# Reading an antibody interface on CheW

The target is CheW from a gammaproteobacterium, a chemotaxis protein that couples receptors to the kinase CheA. The site spans several strands and their neighbouring loops, where acidic side chains lie among hydrophobic ones.

Target sequence: MSPEGDLSRIRAFLIPLGEFEMLLPNATVAEVVDYHPPRPIAGAPAWMLGIYNWRGRDLPLYSQEHAMGQRVPEPSRRSRILIINGLTQARGAAQYGILARGIPHLVMVDRNNIAAREQLLKSPVVRAFARLEDADVLIPDLDRIEAMLAGVMASAPAAD

The binder is an antibody Fv, starting as: VH: EVKLVESGGGLVKPGGSLKLSCAASGFTFNKYSMSWVRQTPEKRLEWVATILGSIGRIYSLDSVKGRFTFFRDNARNTLYLQMSSLRSEDTAMYFCSRTDVKTYKQYWGQGTLVTVSS VL: DVLMTQTPLSLPVGLGDQASISCRSSQSNPKLAGLIRVEWYLQKPGQSPKLLIYKTSNRASGVPDRFSGSGSGTDFTLKISRVEAEDLGVYYCFQRLTRYRTFGGGTKLEIK

Structure prediction before any mutation:
């Protein structure tokens, strides 16, 4: 959602991960909630943390860090979950959670404070890297993530 | 012309407190990240913290977390460092700098000396 | 923590000689080590550090072409092809990768 009609500036969440910070537009995020352990899915890849109950609704929770092949510590009391409005609406409201290692910060992004960044890490789940002022940030490939989540959910034991 | 002036250094006993200031002029302060870098008597340089301009995100050296508080007053174009529980290893010349990751132009103040000694 | 080990600590040279200063990062993860880019700084007595090289090999504005930077992975080098009196001082390397921001220990360039 653009502040006060200035389309050259967008509000975004700066989301703490272990090694990196992740940047997502504010409009993508439905809610930020406290971390509670999800129910694991048997046989699921490590990046698929399990099923999280959000306001009475079960949705998948994934870890960007694990999906990038990073070794990361277990979530803590400081961890948060961002509830994401899926980009692909063909299968209804496809909401999911992203694990954060701390409290996201709402920031303003414009041409003056962001610049393209060399690829800090090659990964199919990273669209790009950027420099926001003096911070290295990654921009996730949410299309790829949502396809990966759909694949895991189609194979889940409850569907069998 | 970009100008950075640190102040507030001095002699303090271990366990004491001190507040440093960095007055900035010559640029739009709230659009730039600001950093604290310190230089020990052995001439080693240590990055201490970076404080983003228009947002409250702070990155800092692990060894000062819980003892140093960083903040900026964009209305007064001033960067602050509140130090507490000071130790002898905190003795250093403290510089503030403006980082610019697009142009790689850097501006540094002259530094302010903090001495932690009994 | 990721450290920068800079060698030598002291480098005596004659005017007109070539000088070479090395830095090594302690980053052990190959996926992250390949992403390391370093800056090089010169600090003269009584002055703040001044940027010479950024992104490993790019000279900052106003820096003479006798300064060159190179390296990849964990190993980086600053070379001065013909040392002049104005080049004397202490040189520092610096890495910025993800959340790590680390200076090397410094190299004093001085006349033999």
């Amino acid at each position: 959602m653009s502040p006060e009609g200035d389309l050259s500036r967008i509000r975004a969440f700066l989301i703490p991960l272990g090694e990196f910070e992740m940047l997502l537009p504010n409009a993508t995020v439905a809610e930020v909630v406290d971390y509670h352990p999800p129910r694991p899915i048997a046989g699921a890849p490590a990046w698929m943390l399990g099923i999280y109950n959000w306001r009475g609704r079960d949705l998948p929770l994934y870890s960007q860090e694990h999906a990038m092949g990073q070794r990361v510590p277990e979530p803590s009391r400081r961890s948060r979950i961002l509830i994401i409005n899926g980009l692909t609406q063909a299968r209804g409201a496809a909401q999911y959670g992203i694990l954060a290692r701390g409290i996201p910060h709402l920031v303003m992004v414009d041409r003056n404070n962001i610049a393209a960044r060399e690829q800090l890490l090659k990964s199919p789940v990273v669209r790009a890297f950027a420099r926001l002022e003096d911070a290295d940030v990654l921009i996730p490939d949410l299309d790829r993530i949502e396809a990966m989540l759909a694949g895991v959910m189609a194979s889940a034991p409850a569907a069998d | 012309e970009v100008k950075l002036v640190e102040s507030g250094g001095g002699l303090v006993k271990p366990g004491g407190s001190l507040k440093l200031s960095c007055a900035a002029s010559g640029f739009t302060f709230n659009k730039y990240s600001m950093s604290w870098v310190r230089q020990t008597p052995e001439k080693r340089l240590e990055w201490v913290a970076t404080i983003l301009g228009s947002i409250g995100r702070i990155y800092s050296l692990d060894s000062v977390k819980g003892r140093f508080t960083f903040f900026r007053d964009n209305a007064r174009n001033t960067l602050y460092l509140q130090m507490s529980s000071l130790r002898s290893e905190d003795t250093a010349m403290y510089f503030c700098s403006r980082t610019d990751v697009k142009t790689y132009k850097q501006y540094w103040g002259q530094g302010t000396l903090v001495t932690v000694s009994s | 923590d990721v450290l920068m080990t800079q060698t030598p600590l002291s480098l005596p040279v004659g005017l007109g000689d070539q000088a070479s200063i090395s830095c090594r990062s302690s980053q052990s993860n190959p996926k992250l080590a390949g992403l390391i880019r370093v800056e090089w700084y010169l600090q003269k007595p009584g002055q703040s550090p001044k940027l010479l090289i950024y992104k490993t090999s790019n000279r900052a504005s106003g820096v003479p072409d006798r300064f060159s930077g190179s390296g990849s992975g964990t190993d980086f080098t600053l070379k001065i092809s013909r040392v002049e009196a104005e080049d004397l001082g202490v040189y520092y390397c610096f890495q910025r990768l993800t959340r790590y921001r680390t200076f090397g220990g410094g190299t004093k360039l001085e006349i033999k």

Numbering runs sequentially along each chain, not by an antibody scheme. All structures and binding outcomes here come from computation, and none has been measured.

In the starting model, the heavy-chain loops gather around target E133 and D134 and reach across to E21. The light-chain loops also meet D134, along with target E19, F20 and the stretch from E118 to L121. Each step makes one mutation in the incumbent, the best design so far, and is judged against it.

## CDR-L1 beside target L121

Step 1 is light-chain K31S, at a lysine that only grazes target L121. The mutation is predicted to stabilize the complex greatly, and this design becomes the incumbent.

The serine rests against L121. Contacts also change further away: heavy-chain I55 gains packing on target L132 and E133, while heavy-chain S33 and T50 lose hydrogen bonds to target D134. Removing a long, charged side chain that contributes little may let the whole Fv settle differently.

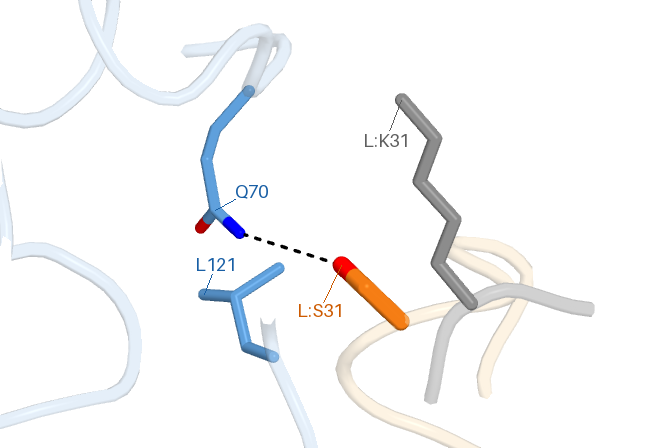
Light-chain K31S is shown with the old side chain in gray, the new one in orange, and target Q70 and L121 in blue. Each close-up shows one of several predicted models, with close polar atoms joined by dashes; the text goes by what most predictions agree on, which may be fewer bonds.

## Around target E21, E133 and D134

Step 2, heavy-chain Y59H, changes a CDR-H2 tyrosine that lies against target E21 and A135. A large destabilization of the complex is predicted, so the tyrosine stays. Histidine forms a hydrogen bond to E21 but gives up the packing on both residues. The larger ring probably covers this surface in a way that a polar contact cannot replace.

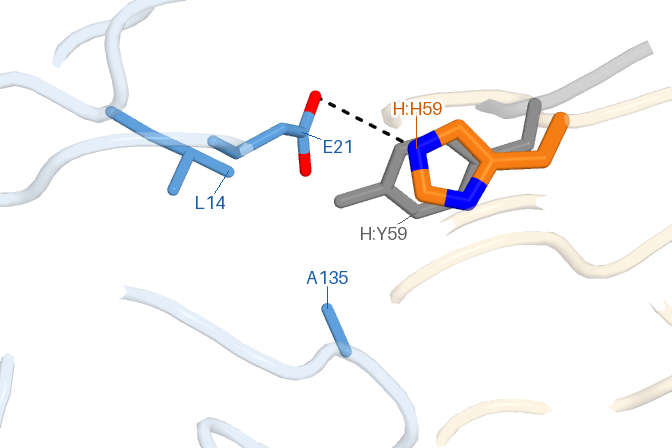
Heavy-chain Y59H appears with target L14, E21 and A135.

In step 3, heavy-chain S33Y replaces a CDR-H1 serine nestled against target D134. It is predicted to destabilize the complex and is dropped. The tyrosine touches both E133 and D134, and heavy-chain T50 regains its hydrogen bond to D134, but heavy-chain I55 comes away from target L132 and E133. Making room for the ring may cost more nearby than it gains locally.

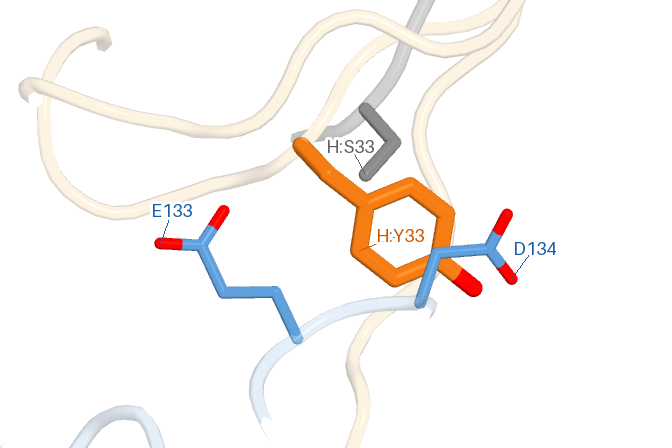
Heavy-chain S33Y is drawn beside target E133 and D134.

Step 4 makes heavy-chain L52Y in CDR-H2, where the leucine lies across target E133 and D134. This is predicted to destabilize the complex severely, and the incumbent stands. The tyrosine contacts target A135 instead, while heavy-chain Y59 loses its own contact with that residue. Leucine seems to fit the acidic loop by shape, whereas the ring leaves it and intrudes on a neighbour.

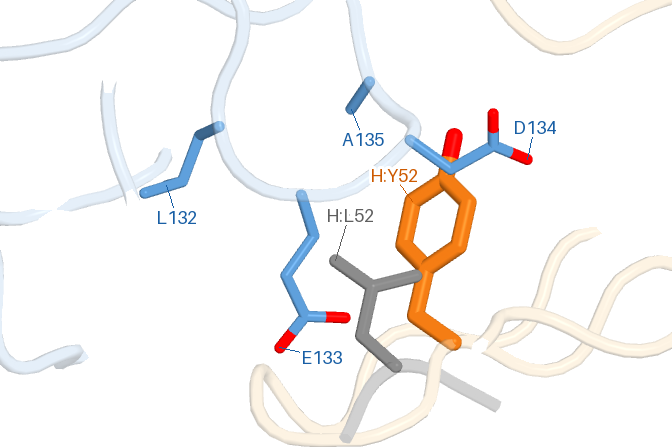
Heavy-chain L52Y is shown with target L132, E133, D134 and A135.

Step 5 is light-chain R101Y. This CDR-L3 arginine makes a salt bridge with target D134 and a hydrogen bond to its backbone. The prediction is a less stable complex, so arginine is kept. Tyrosine makes only glancing contact with D134, and the loss of the charge pair and backbone bond is the likely cost.

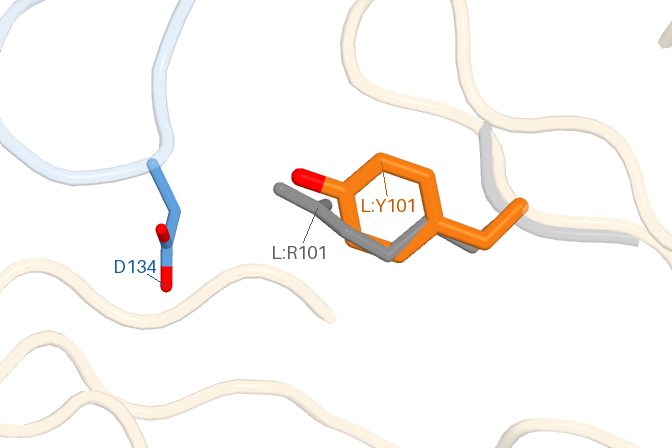
Light-chain R101Y appears next to target D134.

## CDR-H3 at the edge of the site

Step 6, heavy-chain K102R, alters a lysine that just brushes target N112. Predicted stability is essentially unchanged, and the mutation is not carried forward. The arginine skims target N112 through A115 without engaging any of them firmly. Exchanging one positive side chain for another probably matters little at so loose a contact.

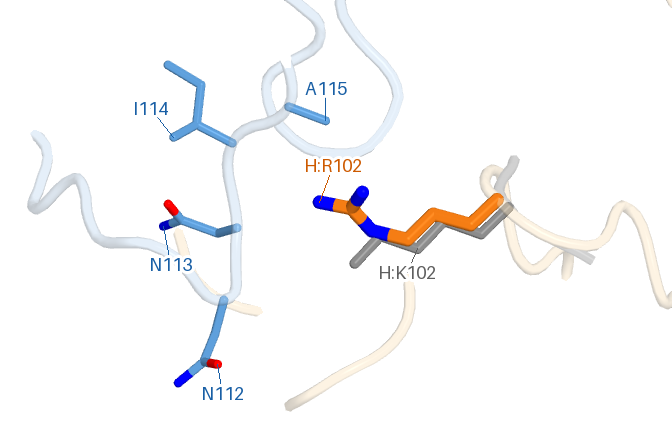
Heavy-chain K102R is drawn with target N112, N113, I114 and A115.

## The light-chain loops near target E19, F20 and Q70

Step 7 makes light-chain S31R, replacing the serine that rests on target L121. The change is predicted to destabilize the complex, and serine remains. Arginine reaches to target M68 instead, packing against it and bonding to its backbone. Since lysine also fares worse than serine, a long, positively charged side chain appears to suit this position poorly, even when it finds new partners.

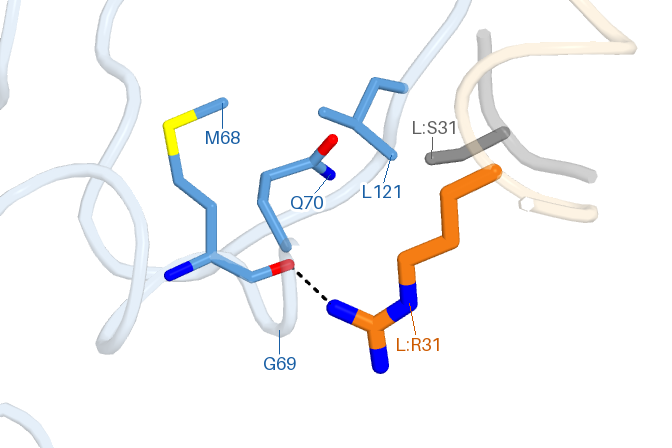
Light-chain S31R is shown among target M68, G69, Q70 and L121.

Next door, step 8 introduces light-chain L32S at a leucine that leans on target E19 and F20. The complex is predicted to be about as stable as before, so the incumbent keeps its leucine. Serine forms hydrogen bonds to target E19 and Q70, and light-chain Q27 and N29 gain bonds to E19. These polar contacts plausibly make up for the lost hydrophobic packing.

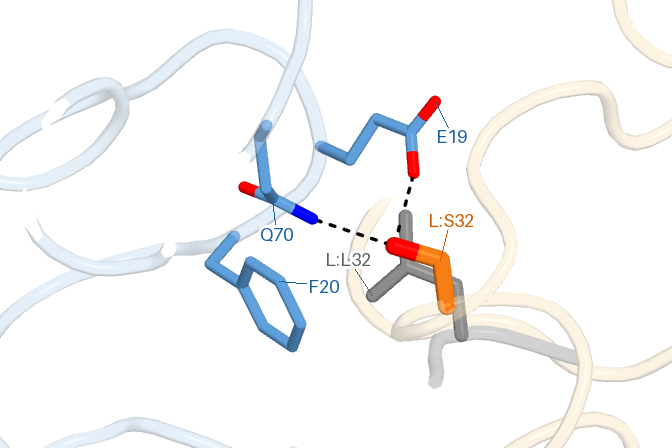
Light-chain L32S appears with target E19, F20 and Q70.

Step 9 is light-chain T98Y in CDR-L3. In the incumbent, this threonine touches target E21 and forms a hydrogen bond to the backbone of target D136. The mutation is predicted neither to stabilize nor to destabilize the complex appreciably, and it is set aside.

The ring lies against target F20, D136 and V137. Elsewhere the heavy chain gains contacts, but light-chain R101 loses its salt bridge with target D134 and light-chain L35 leaves target L120. The gains and losses may roughly cancel.

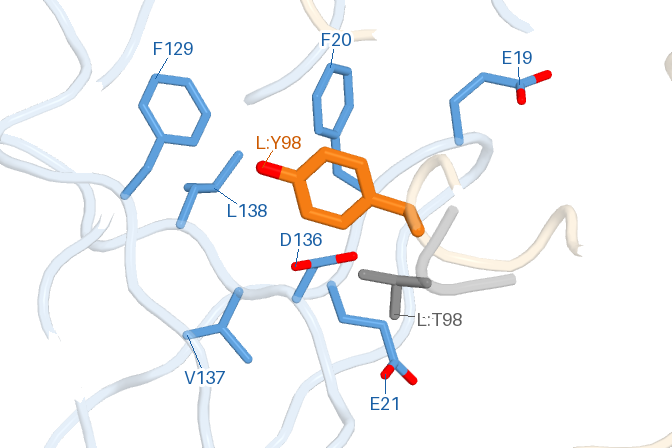
Light-chain T98Y is drawn with target residues including F20, E21, D136 and V137.

Step 10, light-chain S31Q, again replaces the serine beside target L121. Predicted stability holds about level, and the incumbent is unchanged. Glutamine makes a hydrogen bond to target Q70 in place of the L121 contact. That a fairly long, neutral residue is tolerated suggests that charge, more than length alone, counts against lysine and arginine here.

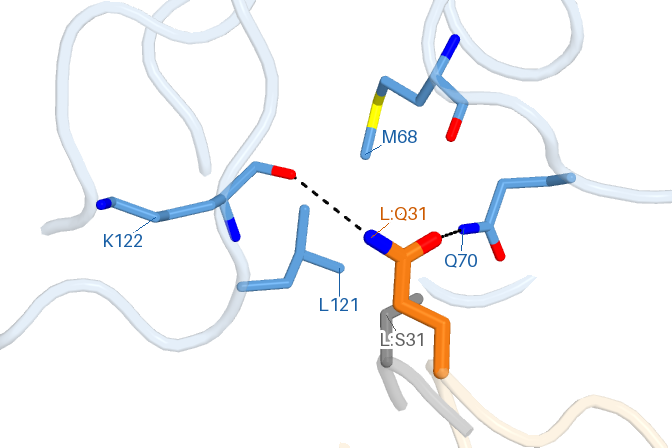
Light-chain S31Q is shown with target M68, Q70, L121 and K122.

## CDR-H2 and CDR-L3 along target L132 to V137

Step 11 makes heavy-chain L52K, at the leucine lying over target E133 and D134. It is predicted to destabilize the complex greatly and is discarded. The model cannot place this variant reliably, so contacts offer no explanation. One possibility is that lysine loses leucine's close fit and pays to shed water from its charge, despite the acids nearby.

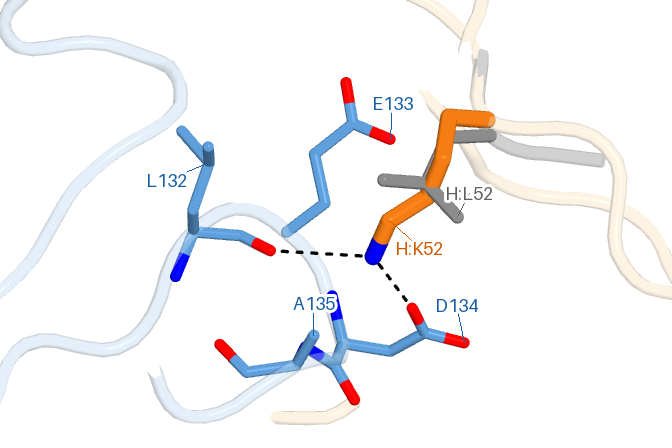
Heavy-chain L52K appears with target L132, E133, D134 and A135.

Step 12 is light-chain T98L, at the threonine that contacts target E21 and the D136 backbone. This mutation is predicted to stabilize the complex, and it joins light-chain K31S in the new incumbent.

Leucine gives up the backbone hydrogen bond and settles against target E19 and F20. A medium-sized hydrophobic side chain probably suits the phenyl ring and the nonpolar stem of the glutamate. Tyrosine also reaches F20, but leucine does so without the accompanying losses elsewhere.

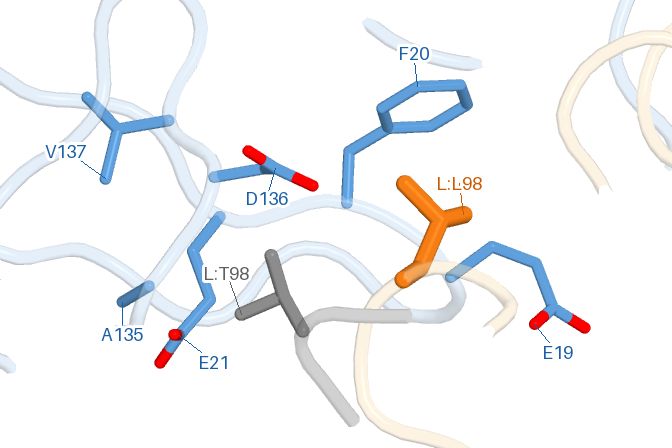
Light-chain T98L is drawn with target residues including E19, F20, E21 and D136.

In step 13, heavy-chain L52R replaces a leucine that now rests on target E133. The complex is predicted to be destabilized, so leucine stays.

Arginine forms salt bridges with target E21 and E133, touches L14 and bonds to the L132 backbone. However, the Fv shifts. Although it gains other contacts, heavy-chain R57 loses its packing on target L14, and heavy-chain Y59 its packing on E21 and A135. Taken with the tyrosine and lysine results, this suggests that position 52 needs a compact hydrophobic fit more than a complementary charge.

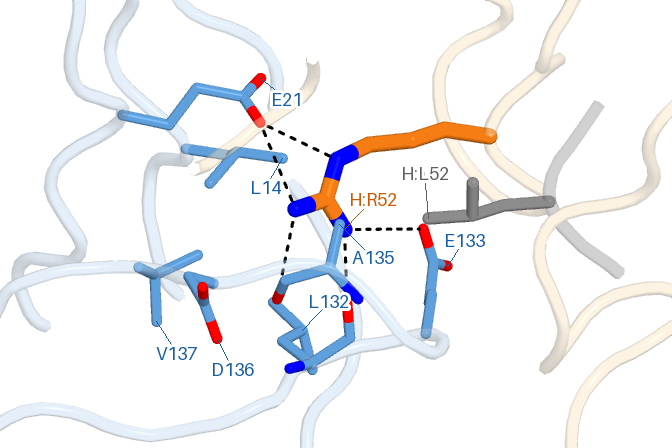
Heavy-chain L52R is shown with target residues including L14, E21, L132 and E133.

Step 14, heavy-chain G53R, changes a glycine whose backbone forms a hydrogen bond to target E133. A strong destabilization of the complex is predicted, and the glycine is retained.

Arginine keeps that bond, adds salt bridges with target D110 and E133, and contacts M108 and N113. The binding orientation moves, however, and heavy-chain S54 loses its backbone bond to E133. The contacts alone do not account for so large a penalty. The loop may depend on glycine's small size or backbone freedom.

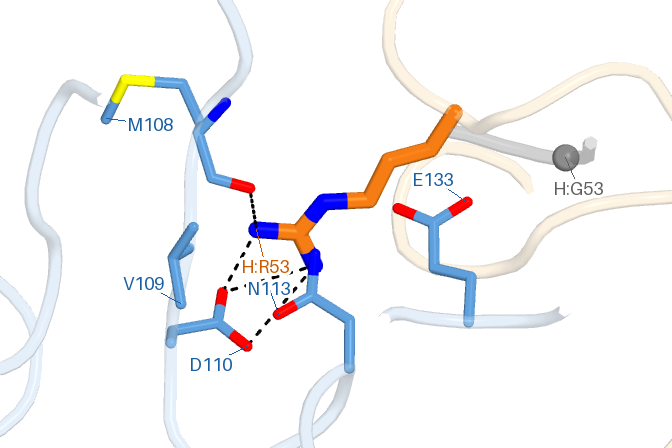
Heavy-chain G53R appears with target M108, V109, D110, N113 and E133.

## The whole interface

The best design overall carries light-chain K31S/T98L and is predicted to form a far more stable complex than the starting Fv. Confidence in its modelled interface is moderate.

Its sequence is: VH: EVKLVESGGGLVKPGGSLKLSCAASGFTFNKYSMSWVRQTPEKRLEWVATILGSIGRIYSLDSVKGRFTFFRDNARNTLYLQMSSLRSEDTAMYFCSRTDVKTYKQYWGQGTLVTVSS VL: DVLMTQTPLSLPVGLGDQASISCRSSQSNPSLAGLIRVEWYLQKPGQSPKLLIYKTSNRASGVPDRFSGSGSGTDFTLKISRVEAEDLGVYYCFQRLLRYRTFGGGTKLEIK

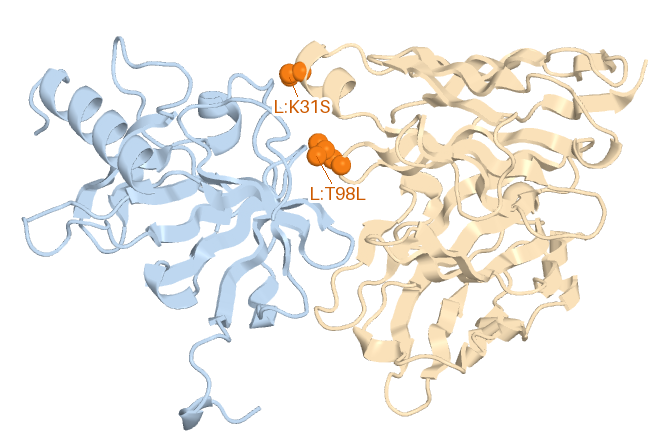
The whole final complex is shown with the target in pale blue, the binder in pale orange, and the side chains of light-chain K31S/T98L as orange spheres.

The predictions favor a binder that holds target E133 and D134 with both chains. On the heavy-chain side, that means a compact hydrophobic L52, with G53 and S54 supplying hydrogen bonds to E133 and a small residue at position 33. Heavy-chain Y59 lays an aromatic ring over target E21 and A135. On the light-chain side, R96 and R101 pair their positive charges with D134, although only R101 is tested by mutation.

Around this core, the models prefer leucine at light-chain position 98, against target E19 and F20, and a neutral polar residue such as serine or glutamine at light-chain position 31. Light-chain position 32 accepts leucine or serine, and heavy-chain position 102 accepts lysine or arginine.

They disfavor shrinking heavy-chain Y59 to histidine, bulky replacements at heavy-chain positions 33, 52 and 53, and positive charge at light-chain position 31. Acidic as this site is, new salt bridges bring no predicted benefit when they come with a disturbed fit of CDR-H2.